Recognition of a RelE/ParE family toxin by an antibody Fv

The target was a RelE/ParE family toxin from a type II toxin-antitoxin system of Alphaproteobacteria: MKLRYTLRAATELEEVLSFIDERSPQGARSVKSRIQAVTALLLRYPQAGHPTSKSGIRRMIVYPYPYLIFYRVTETEIVIHGVRHSARRPSSSKPGK

The starting binder was an antibody Fv: VH: QVQLQESGPGLVKPSETLSLTCTVSGFSVSKNIWHWVRQAPGKGLEWLGVIYDPEDTDYNTPFTSRLTISVDTSKNQFSLKLSSVTAADTAVYYCARQYHRALDHWGQGTLVTVSS VL: EIVLTQSPDFQSVTPKEKVTITCRASQSVSRFLHWYQQKPDQSPKLLIKHASTLESGIPSRFSGSGSGTDFTLTINSLEAEDAATYYCQQKFGGPLTFGQGTKLEIK

Predicted complex (target, then binder):
């Protein structure tokens, strides 16, 4: 089972960590470490996250931090689709819909 | 050597669809993040949208109902379609690559005029 | 939407002078503020990324500073070739946005 970030998710991760780093460099390192631990857990337990309203997308909290990892499970991969603050609404900016 | 080159009709009639293609060399279109930006004559830069993956696009709010950005991996190209154009859509259109959140490579731009 | 407001809109400058252009964001963009130069009839060219990192091949007379909401682009000892329009840009929150532009002309 392999871990992969979509191009969007990689961008969102950088945004989240940079926003935290502005306030607390140590906080950013701690959140990054927890994200790594959570993604490692998902490789062992792909169904650990909760289903979302979007078919095939699950979410997992980066406890104790207020961040969510959105991901899809395939036969061979855990694909991270997003990293967002838990108080934020799911994205609705998809075009032409 | 990285190059981005816009191509398409320079003249489009009002109410029709503006269609442009960006041909990419030096980078894989499927492994990079691509933007469209335009500039009306004598005006500033206006962001139109981004494509991360074939199924993953974001469009600037004024364009959400008219704009489609797509990729063609077999030709190493990405494209813009803007429907229902008016004279207000007359501009130079640029394609650009995002790297580390900045737009580090730009095409030379192509002028599209919307006129009867 | 994060609005970027540049100041001044236009400046007539003398070669060898120090020139400062500002960009204010309506909300924090952290360090994710970028600067572009556009000469007449040319595509924009990335000068500075992440507020202060000079893009490869850009002369060292260009520098940037700032974080959060207030950013500056500085040209130390202006050269005639620096006559251009300068734009700031963010891609931190919401739609990608540009400032309205600052046009520099040589006196």
């Amino acid at each position: 089972m392999k871990l992969r970030y979509t191009l969007r998710a990689a961008t969102e991760l950088e945004e989240v960590l940079s926003f935290i780093d502005e306030r607390s460099p140590q906080g950013a390192r701690s959140v990054k470490s927890r994200i790594q631990a959570v993604t490692a857990l998902l490789l062992r337990y792909p169904q650990a996250g909760h289903p979302t309203s979007k078919s095939g997308i699950r979410r997992m909290i980066v406890y104790p931090y207020p961040y969510l990892i959105f991901y899809r499970v395939t036969e061979t991969e855990i694909v991270i689709h997003g990293v967002r603050h838990s108080a934020r609404r799911p994205s609705s900016s998809k075009p032409g819909k | 050597q990285v190059q981005l080159q816009e191509s398409g009709p320079g003249l489009v009639k009002p109410s029709e669809t503006l269609s442009l293609t960006c041909t990419v060399s030096g980078f894989s279109v499927s492994k990079n993040i691509w933007h469209w930006v335009r500039q009306a004559p004598g005006k500033g830069l206006e962001w139109l949208g981004v494509i991360y993956d074939p199924e993953d696009t974001d469009y600037n709010t004024p364009f959400t109902s008219r704009l489609t950005i797509s990729v063609d991996t077999s030709k190493n190209q990405f494209s813009l379609k803007l429907s229902s154009v008016t004279a207000a859509d007359t501009a130079v259109y640029y394609c650009a690559r995002q790297y580390h959140r900045a737009l580090d490579h730009w095409g030379q731009g192509t002028l599209v005029t919307v006129s009867s | 939407e994060i609005v970027l407001t540049q100041s001044p809109d236009f400046q007539s400058v003398t070669p060898k002078e120090k020139v400062t252009i500002t960009c204010r964001a309506s909300q924090s963009v952290s360090r994710f503020l970028h600067w572009y130069q556009q000469k007449p009839d040319q595509s924009p060219k990335l000068l500075i990324k992440h507020a202060s990192t000079l893009e490869s091949g850009i002369p060292s007379r260009f520098s940037g500073s700032g974080s959060g909401t207030d950013f500056t682009l500085t040209i130390n000892s202006l050269e005639a070739e620096d006559a251009a329009t300068y734009y700031c840009q963010q891609k931190f929150g919401g739609p990608l946005t540009f400032g309205q532009g600052t046009k520099l002309e040589i006196k």

Binder residues are marked HC (heavy chain) or LC (light chain), and unmarked residues belong to the toxin. Numbering is sequential along each chain and follows no antibody scheme. All structures and binding effects here were computed, not measured.

The site was largely helical. At one end, HC Ile33 and HC Tyr52 lay against Leu7, while HC Asp56 and HC Asp58 formed salt bridges with Arg8. In the middle, HC Arg101 rested on Glu14 and paired with Glu15, and LC Phe32 covered Glu14 and Ser18. At the other end, LC Phe92 met Phe19, and LC Ser28 hydrogen-bonded to Glu22.

1. Variant HC Y52R/T57V/R101N showed a large loss of predicted affinity. It could not be placed reliably on the toxin, so its new contacts were unknown. HC Tyr52 had covered Leu7 and Arg8, HC Thr57 had been peripheral, and HC Arg101 had paired with Glu15. A new arginine beside Arg8 may have been repelled, but this step did not isolate that substitution. The starting design was kept.

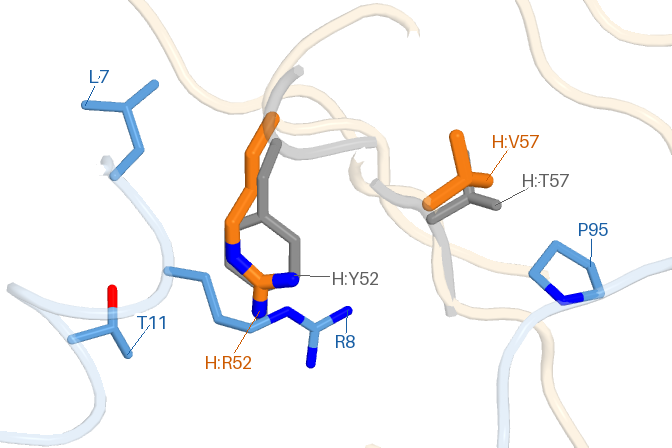
HC Y52R/T57V overlaid on the earlier pose, with old side chains gray, new ones orange, and toxin Leu7, Arg8, Thr11 and Pro95 blue. Here and below, any dashes link polar atoms that lie close in one sampled model; the text goes by what most predictions agree on, which may be fewer bonds.

2. For the LC S30D variant, the predicted verdict was an equivalent binder. The serine had grazed Ser18 and Glu22, whereas the aspartate lay against Phe19 in a shifted pose. HC Ile33 gained Thr11 and LC Phe32 moved from Ser18 to Phe19, but HC Tyr52 left Leu7 and HC Arg101 left Glu14. These changes apparently cancelled, and the substitution was not retained.

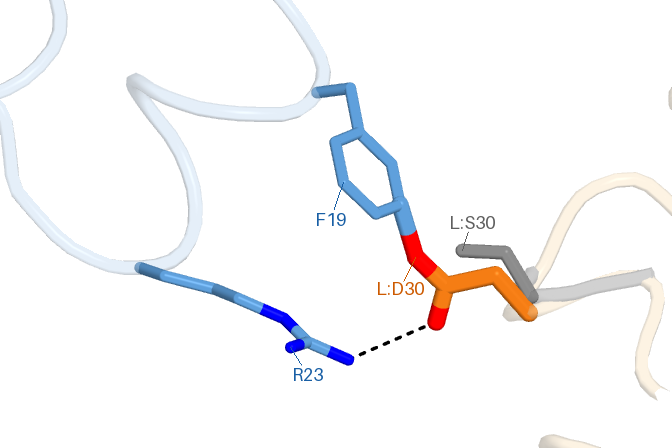
LC S30D near toxin Phe19 and Arg23, with the earlier binder overlaid on the new pose.

3. The binder was altered by HC T57L, and its modelled grip stayed about as it was. Threonine had skimmed Arg8 and Ser93, and leucine merely brushed Arg8, so the larger side chain seemed to find little to bury. The starting design remained the best.

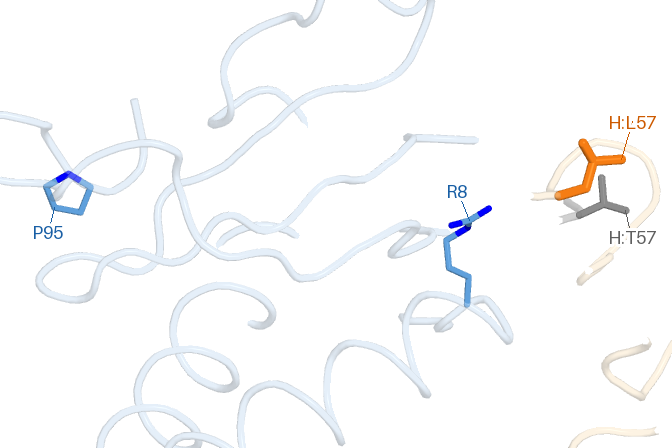
HC T57L with toxin Arg8 and Pro95.

4. For HC R101G/LC F32Y/LC K91R, predicted affinity held steady. Glycine gave up the arginine's contacts with Glu14 and Glu15. LC Tyr32 kept Ser18, lay against Glu15 and hydrogen-bonded to the backbone of both glutamates. LC Arg91, replacing a lysine at the edge of Glu15, brought positive charge close to Arg8. The new bonds may have offset these costs, and nothing was carried forward.

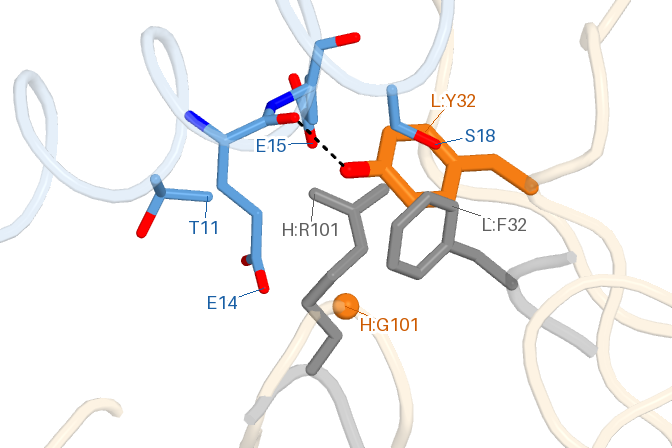
LC F32Y/HC R101G with toxin Thr11, Glu14, Glu15 and Ser18.

5. Variant HC D56E lost predicted affinity. The aspartate had both touched Arg8 and formed a salt bridge with it, while the glutamate variant yielded no dependable pose. Since charge was conserved, the extra methylene was the likely difficulty. The aspartate stayed.

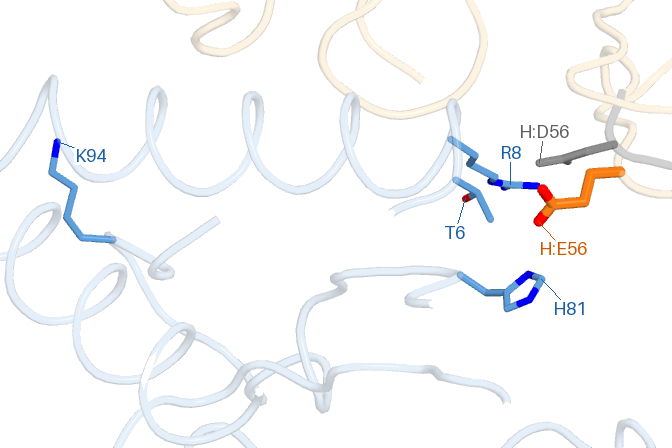
HC D56E with toxin Thr6, Arg8, His81 and Lys94.

6. The LC F92V variant was predicted to be an improved binder. The phenylalanine had rested on Phe19, whereas valine only grazed Glu15, and LC Ser30 now met Phe19 instead. Removing the ring may have let the neighbouring loop settle, although the contacts did not clearly explain the gain. This became the best design so far.

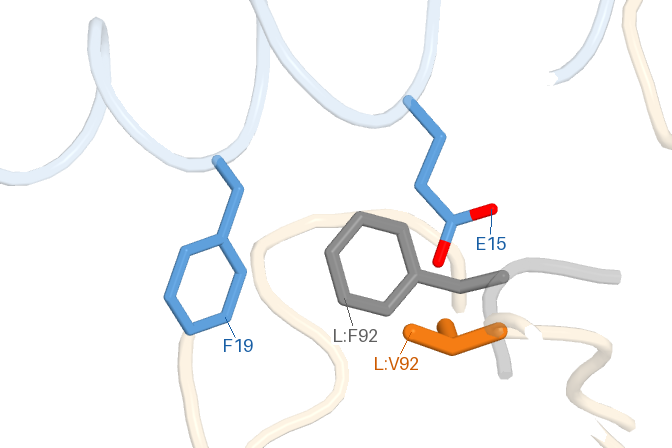
LC F92V with toxin Glu15 and Phe19.

7. That design was altered by HC D53M/HC D58I/LC G93P, and its modelled grip loosened greatly. No reliable pose emerged. HC Asp53 had been at the fringe of Thr6 and Leu7, HC Asp58 had paired with Arg8, and the LC Gly93 backbone had hydrogen-bonded to Glu15. Isoleucine cannot form a salt bridge, and proline restricts the backbone and lacks an amide hydrogen, so either could have contributed. All three substitutions were discarded.

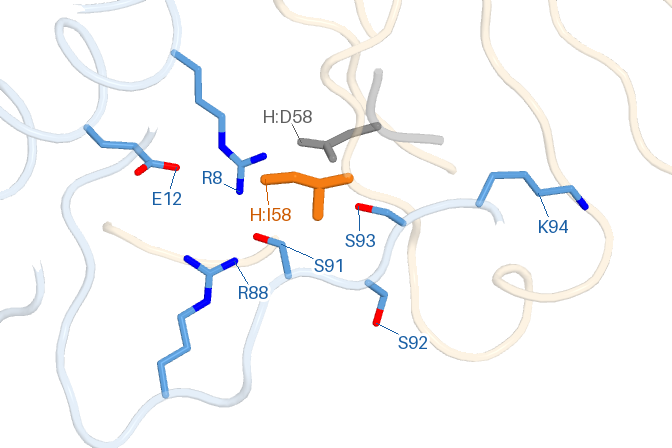
HC D58I with toxin Arg8, Glu12, Arg88 and Ser91 to Lys94.

8. For HC R101N alone, predicted affinity improved. In the best design so far, the arginine had rested on Glu14 without its original salt bridge. Asparagine hydrogen-bonded to Glu15, and HC His100 took over the contact with Glu14. A short, neutral donor apparently fitted this acidic patch better than a long cation, which also suggested that the loss in step 1 arose from the other substitutions. HC Asn101 was carried forward.

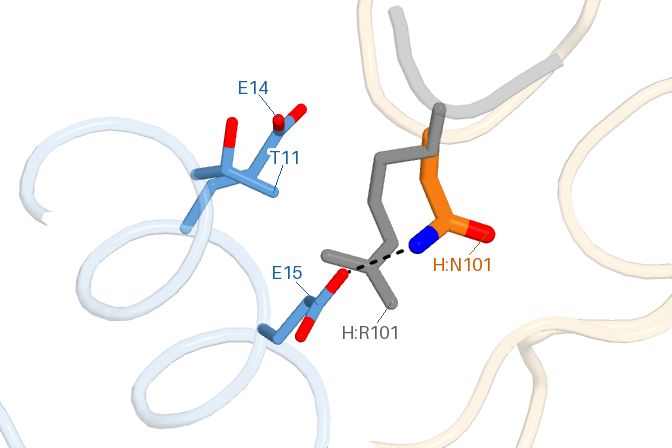
HC R101N with toxin Thr11, Glu14 and Glu15.

9. Variant HC P54E/LC S30V/LC V92Y gained predicted affinity. HC Glu54 formed a salt bridge with Arg4, where proline had made no lasting contact, and nearby HC Asp53 settled against Thr6 and Leu7, bonding to the Leu7 backbone. LC Val30 gave Phe19 a nonpolar partner but lost the serine's hydrogen bond to Glu22. LC Tyr92 only brushed Phe19 and Arg88, replacing a valine that had become idle. The new charge pair was a plausible contributor, though its share was not isolated. All three were retained.

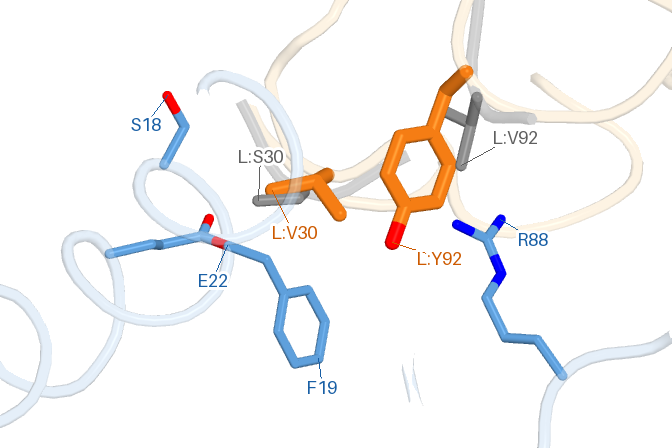
LC S30V/V92Y with toxin Ser18, Phe19, Glu22 and Arg88.

10. For HC D58N/LC R31G/LC F32L, the computed verdict was a severely impaired binder. The pose was different. HC Asn58 lost the aspartate's salt bridge to Arg8, and LC Gly31 lost the arginine's bridge to Glu22. LC Leu32 lay on Phe19, whereas the phenylalanine had covered Glu15 and Ser18. Removing charge pairs at both ends of the site probably unsettled the whole arrangement. The variant was dropped.

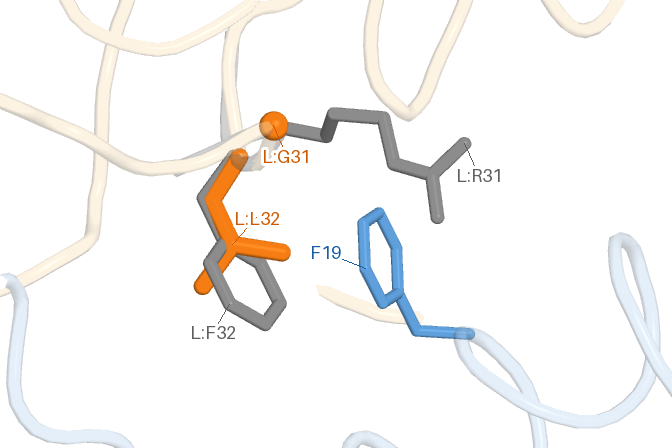
LC R31G/F32L near toxin Phe19, with the earlier binder overlaid on the new pose.

11. The binder was altered by LC V30G/K91R/Y92F, which left its modelled grip much the same. LC Gly30 largely released Phe19, but LC Phe92 took it up, suggesting that either position could cover that ring. LC Arg91 again approached the like charge of Arg8, where lysine had only skirted Thr11 and Glu15. The best design so far was unchanged.

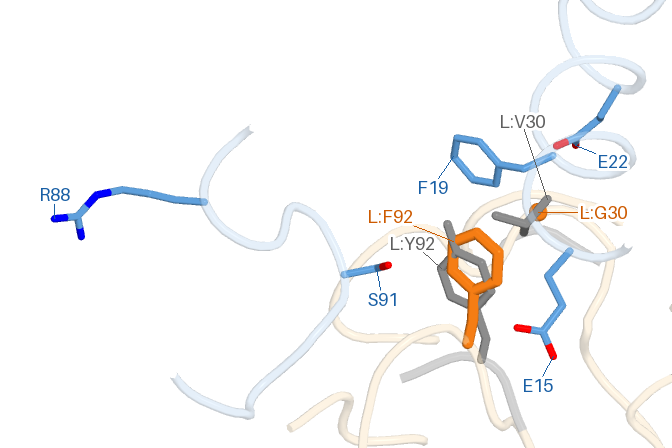
LC V30G/Y92F with toxin Glu15, Phe19, Glu22 and Arg88.

12. For HC I33V, predicted affinity declined. Valine still touched Leu7, but the pose shifted. HC Tyr52 lost Leu7, and HC Asp53 lost both Thr6 and its bond to the Leu7 backbone. The extra carbon of isoleucine seemed to set the spacing for these neighbours, and isoleucine was kept.

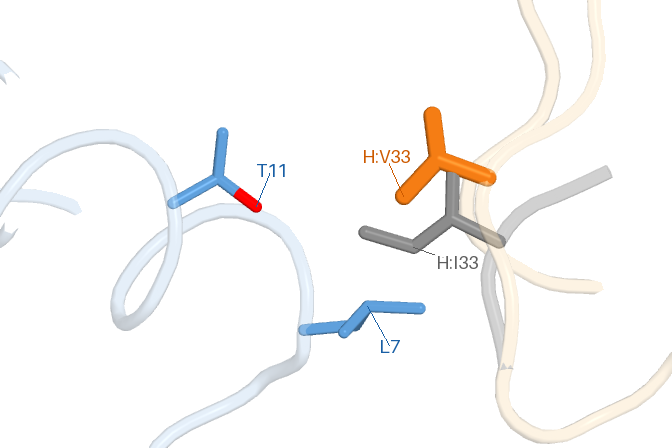
HC I33V with toxin Leu7 and Thr11.

13. Variant LC F32Y suffered a large loss of predicted affinity. Phenylalanine had covered Glu15 and Ser18, but tyrosine scarcely reached Glu15. Farther away, HC Asp53 left Thr6 and the bridge from HC Glu54 to Arg4 broke. In step 4, with different neighbours including HC Gly101, this tyrosine had found backbone partners, so tolerance of its hydroxyl probably depended on the surroundings. Phenylalanine stayed.

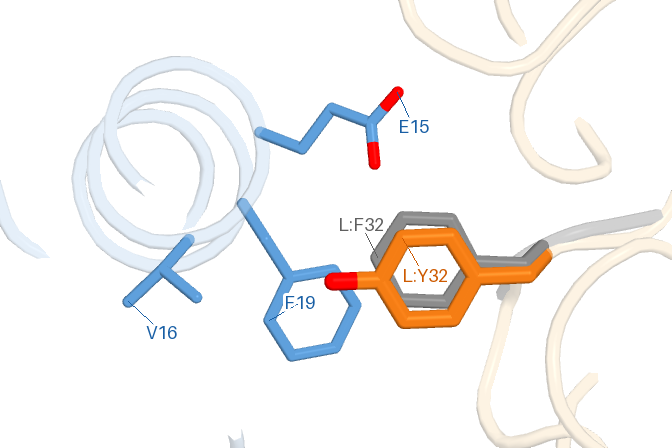
LC F32Y near toxin Glu15, Val16 and Phe19, with the earlier binder overlaid on the new pose.

14. The HC D56E/HC H100K/LC R31H variant was predicted to be an impaired binder. HC Glu56 touched Arg8 without the aspartate's salt bridge, HC Lys100 lost the histidine's hold on Glu14, and LC His31 did not replace the arginine at Glu22. The bond from HC Asn101 to Glu15 also disappeared. New packing elsewhere, on Glu14, Phe19 and Lys94, apparently failed to compensate, and the variant was set aside.

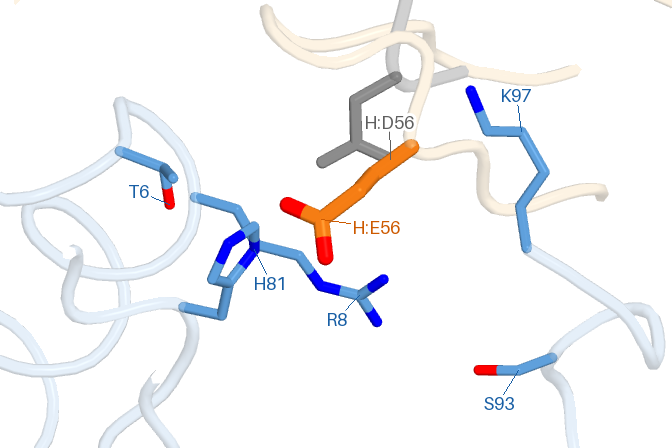
HC D56E with toxin Thr6, Arg8, His81, Ser93 and Lys97.

15. The binder was altered by LC R31K, and its modelled grip loosened. Arginine had lain against Glu22 in a salt bridge, whereas lysine only grazed Ser18. HC Asp53 also lost its contacts with Thr6 and Leu7. Positive charge alone seemed insufficient without the reach and broad guanidinium group of arginine, which was retained.

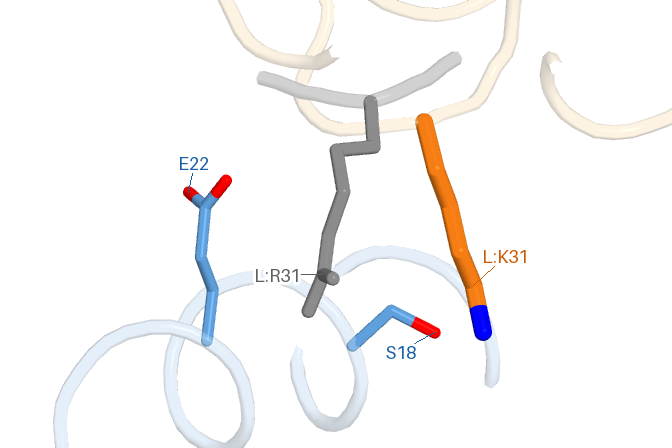
LC R31K with toxin Ser18 and Glu22.

The best design overall came from step 9 and carried HC P54E/R101N and LC S30V/F92Y. It was predicted to bind far better than the start, with moderate confidence in the modelled interface.

Its sequence was: VH: QVQLQESGPGLVKPSETLSLTCTVSGFSVSKNIWHWVRQAPGKGLEWLGVIYDEEDTDYNTPFTSRLTISVDTSKNQFSLKLSSVTAADTAVYYCARQYHNALDHWGQGTLVTVSS VL: EIVLTQSPDFQSVTPKEKVTITCRASQSVVRFLHWYQQKPDQSPKLLIKHASTLESGIPSRFSGSGSGTDFTLTINSLEAEDAATYYCQQKYGGPLTFGQGTKLEIK

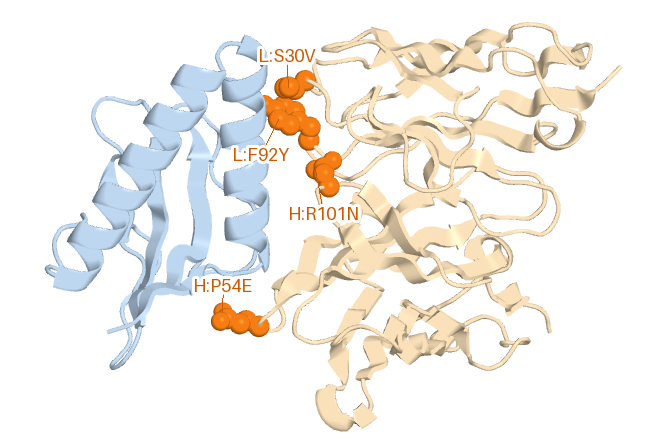
The whole final complex, with the toxin pale blue, the binder pale orange and side chains that differ from the start as orange spheres.

The predictions favored a binder held by charge pairs at both ends of the site. At one end, HC Glu54 met Arg4 and aspartates at HC 56 and 58 met Arg8, while HC Ile33 and HC Tyr52 covered Leu7 and HC Asp53 bonded to its backbone. At the other, arginine at LC 31 paired with Glu22, supported by a hydrogen bond from framework LC Ser67. Between them, Glu14 and Glu15 were suited by the hydrogen-bonding HC His100 and HC Asn101, with phenylalanine at LC 32 over Glu15 and Ser18. Phe19 accepted nonpolar cover from either LC 30 or LC 92.

The predictions disfavored combinations that removed the partners of Arg8 or Glu22. They also disfavored several seemingly conservative substitutions, namely HC D56E, HC I33V, LC R31K and, in the best design, LC F32Y. At these positions, side-chain length and shape appeared to matter even when the chemical class was preserved.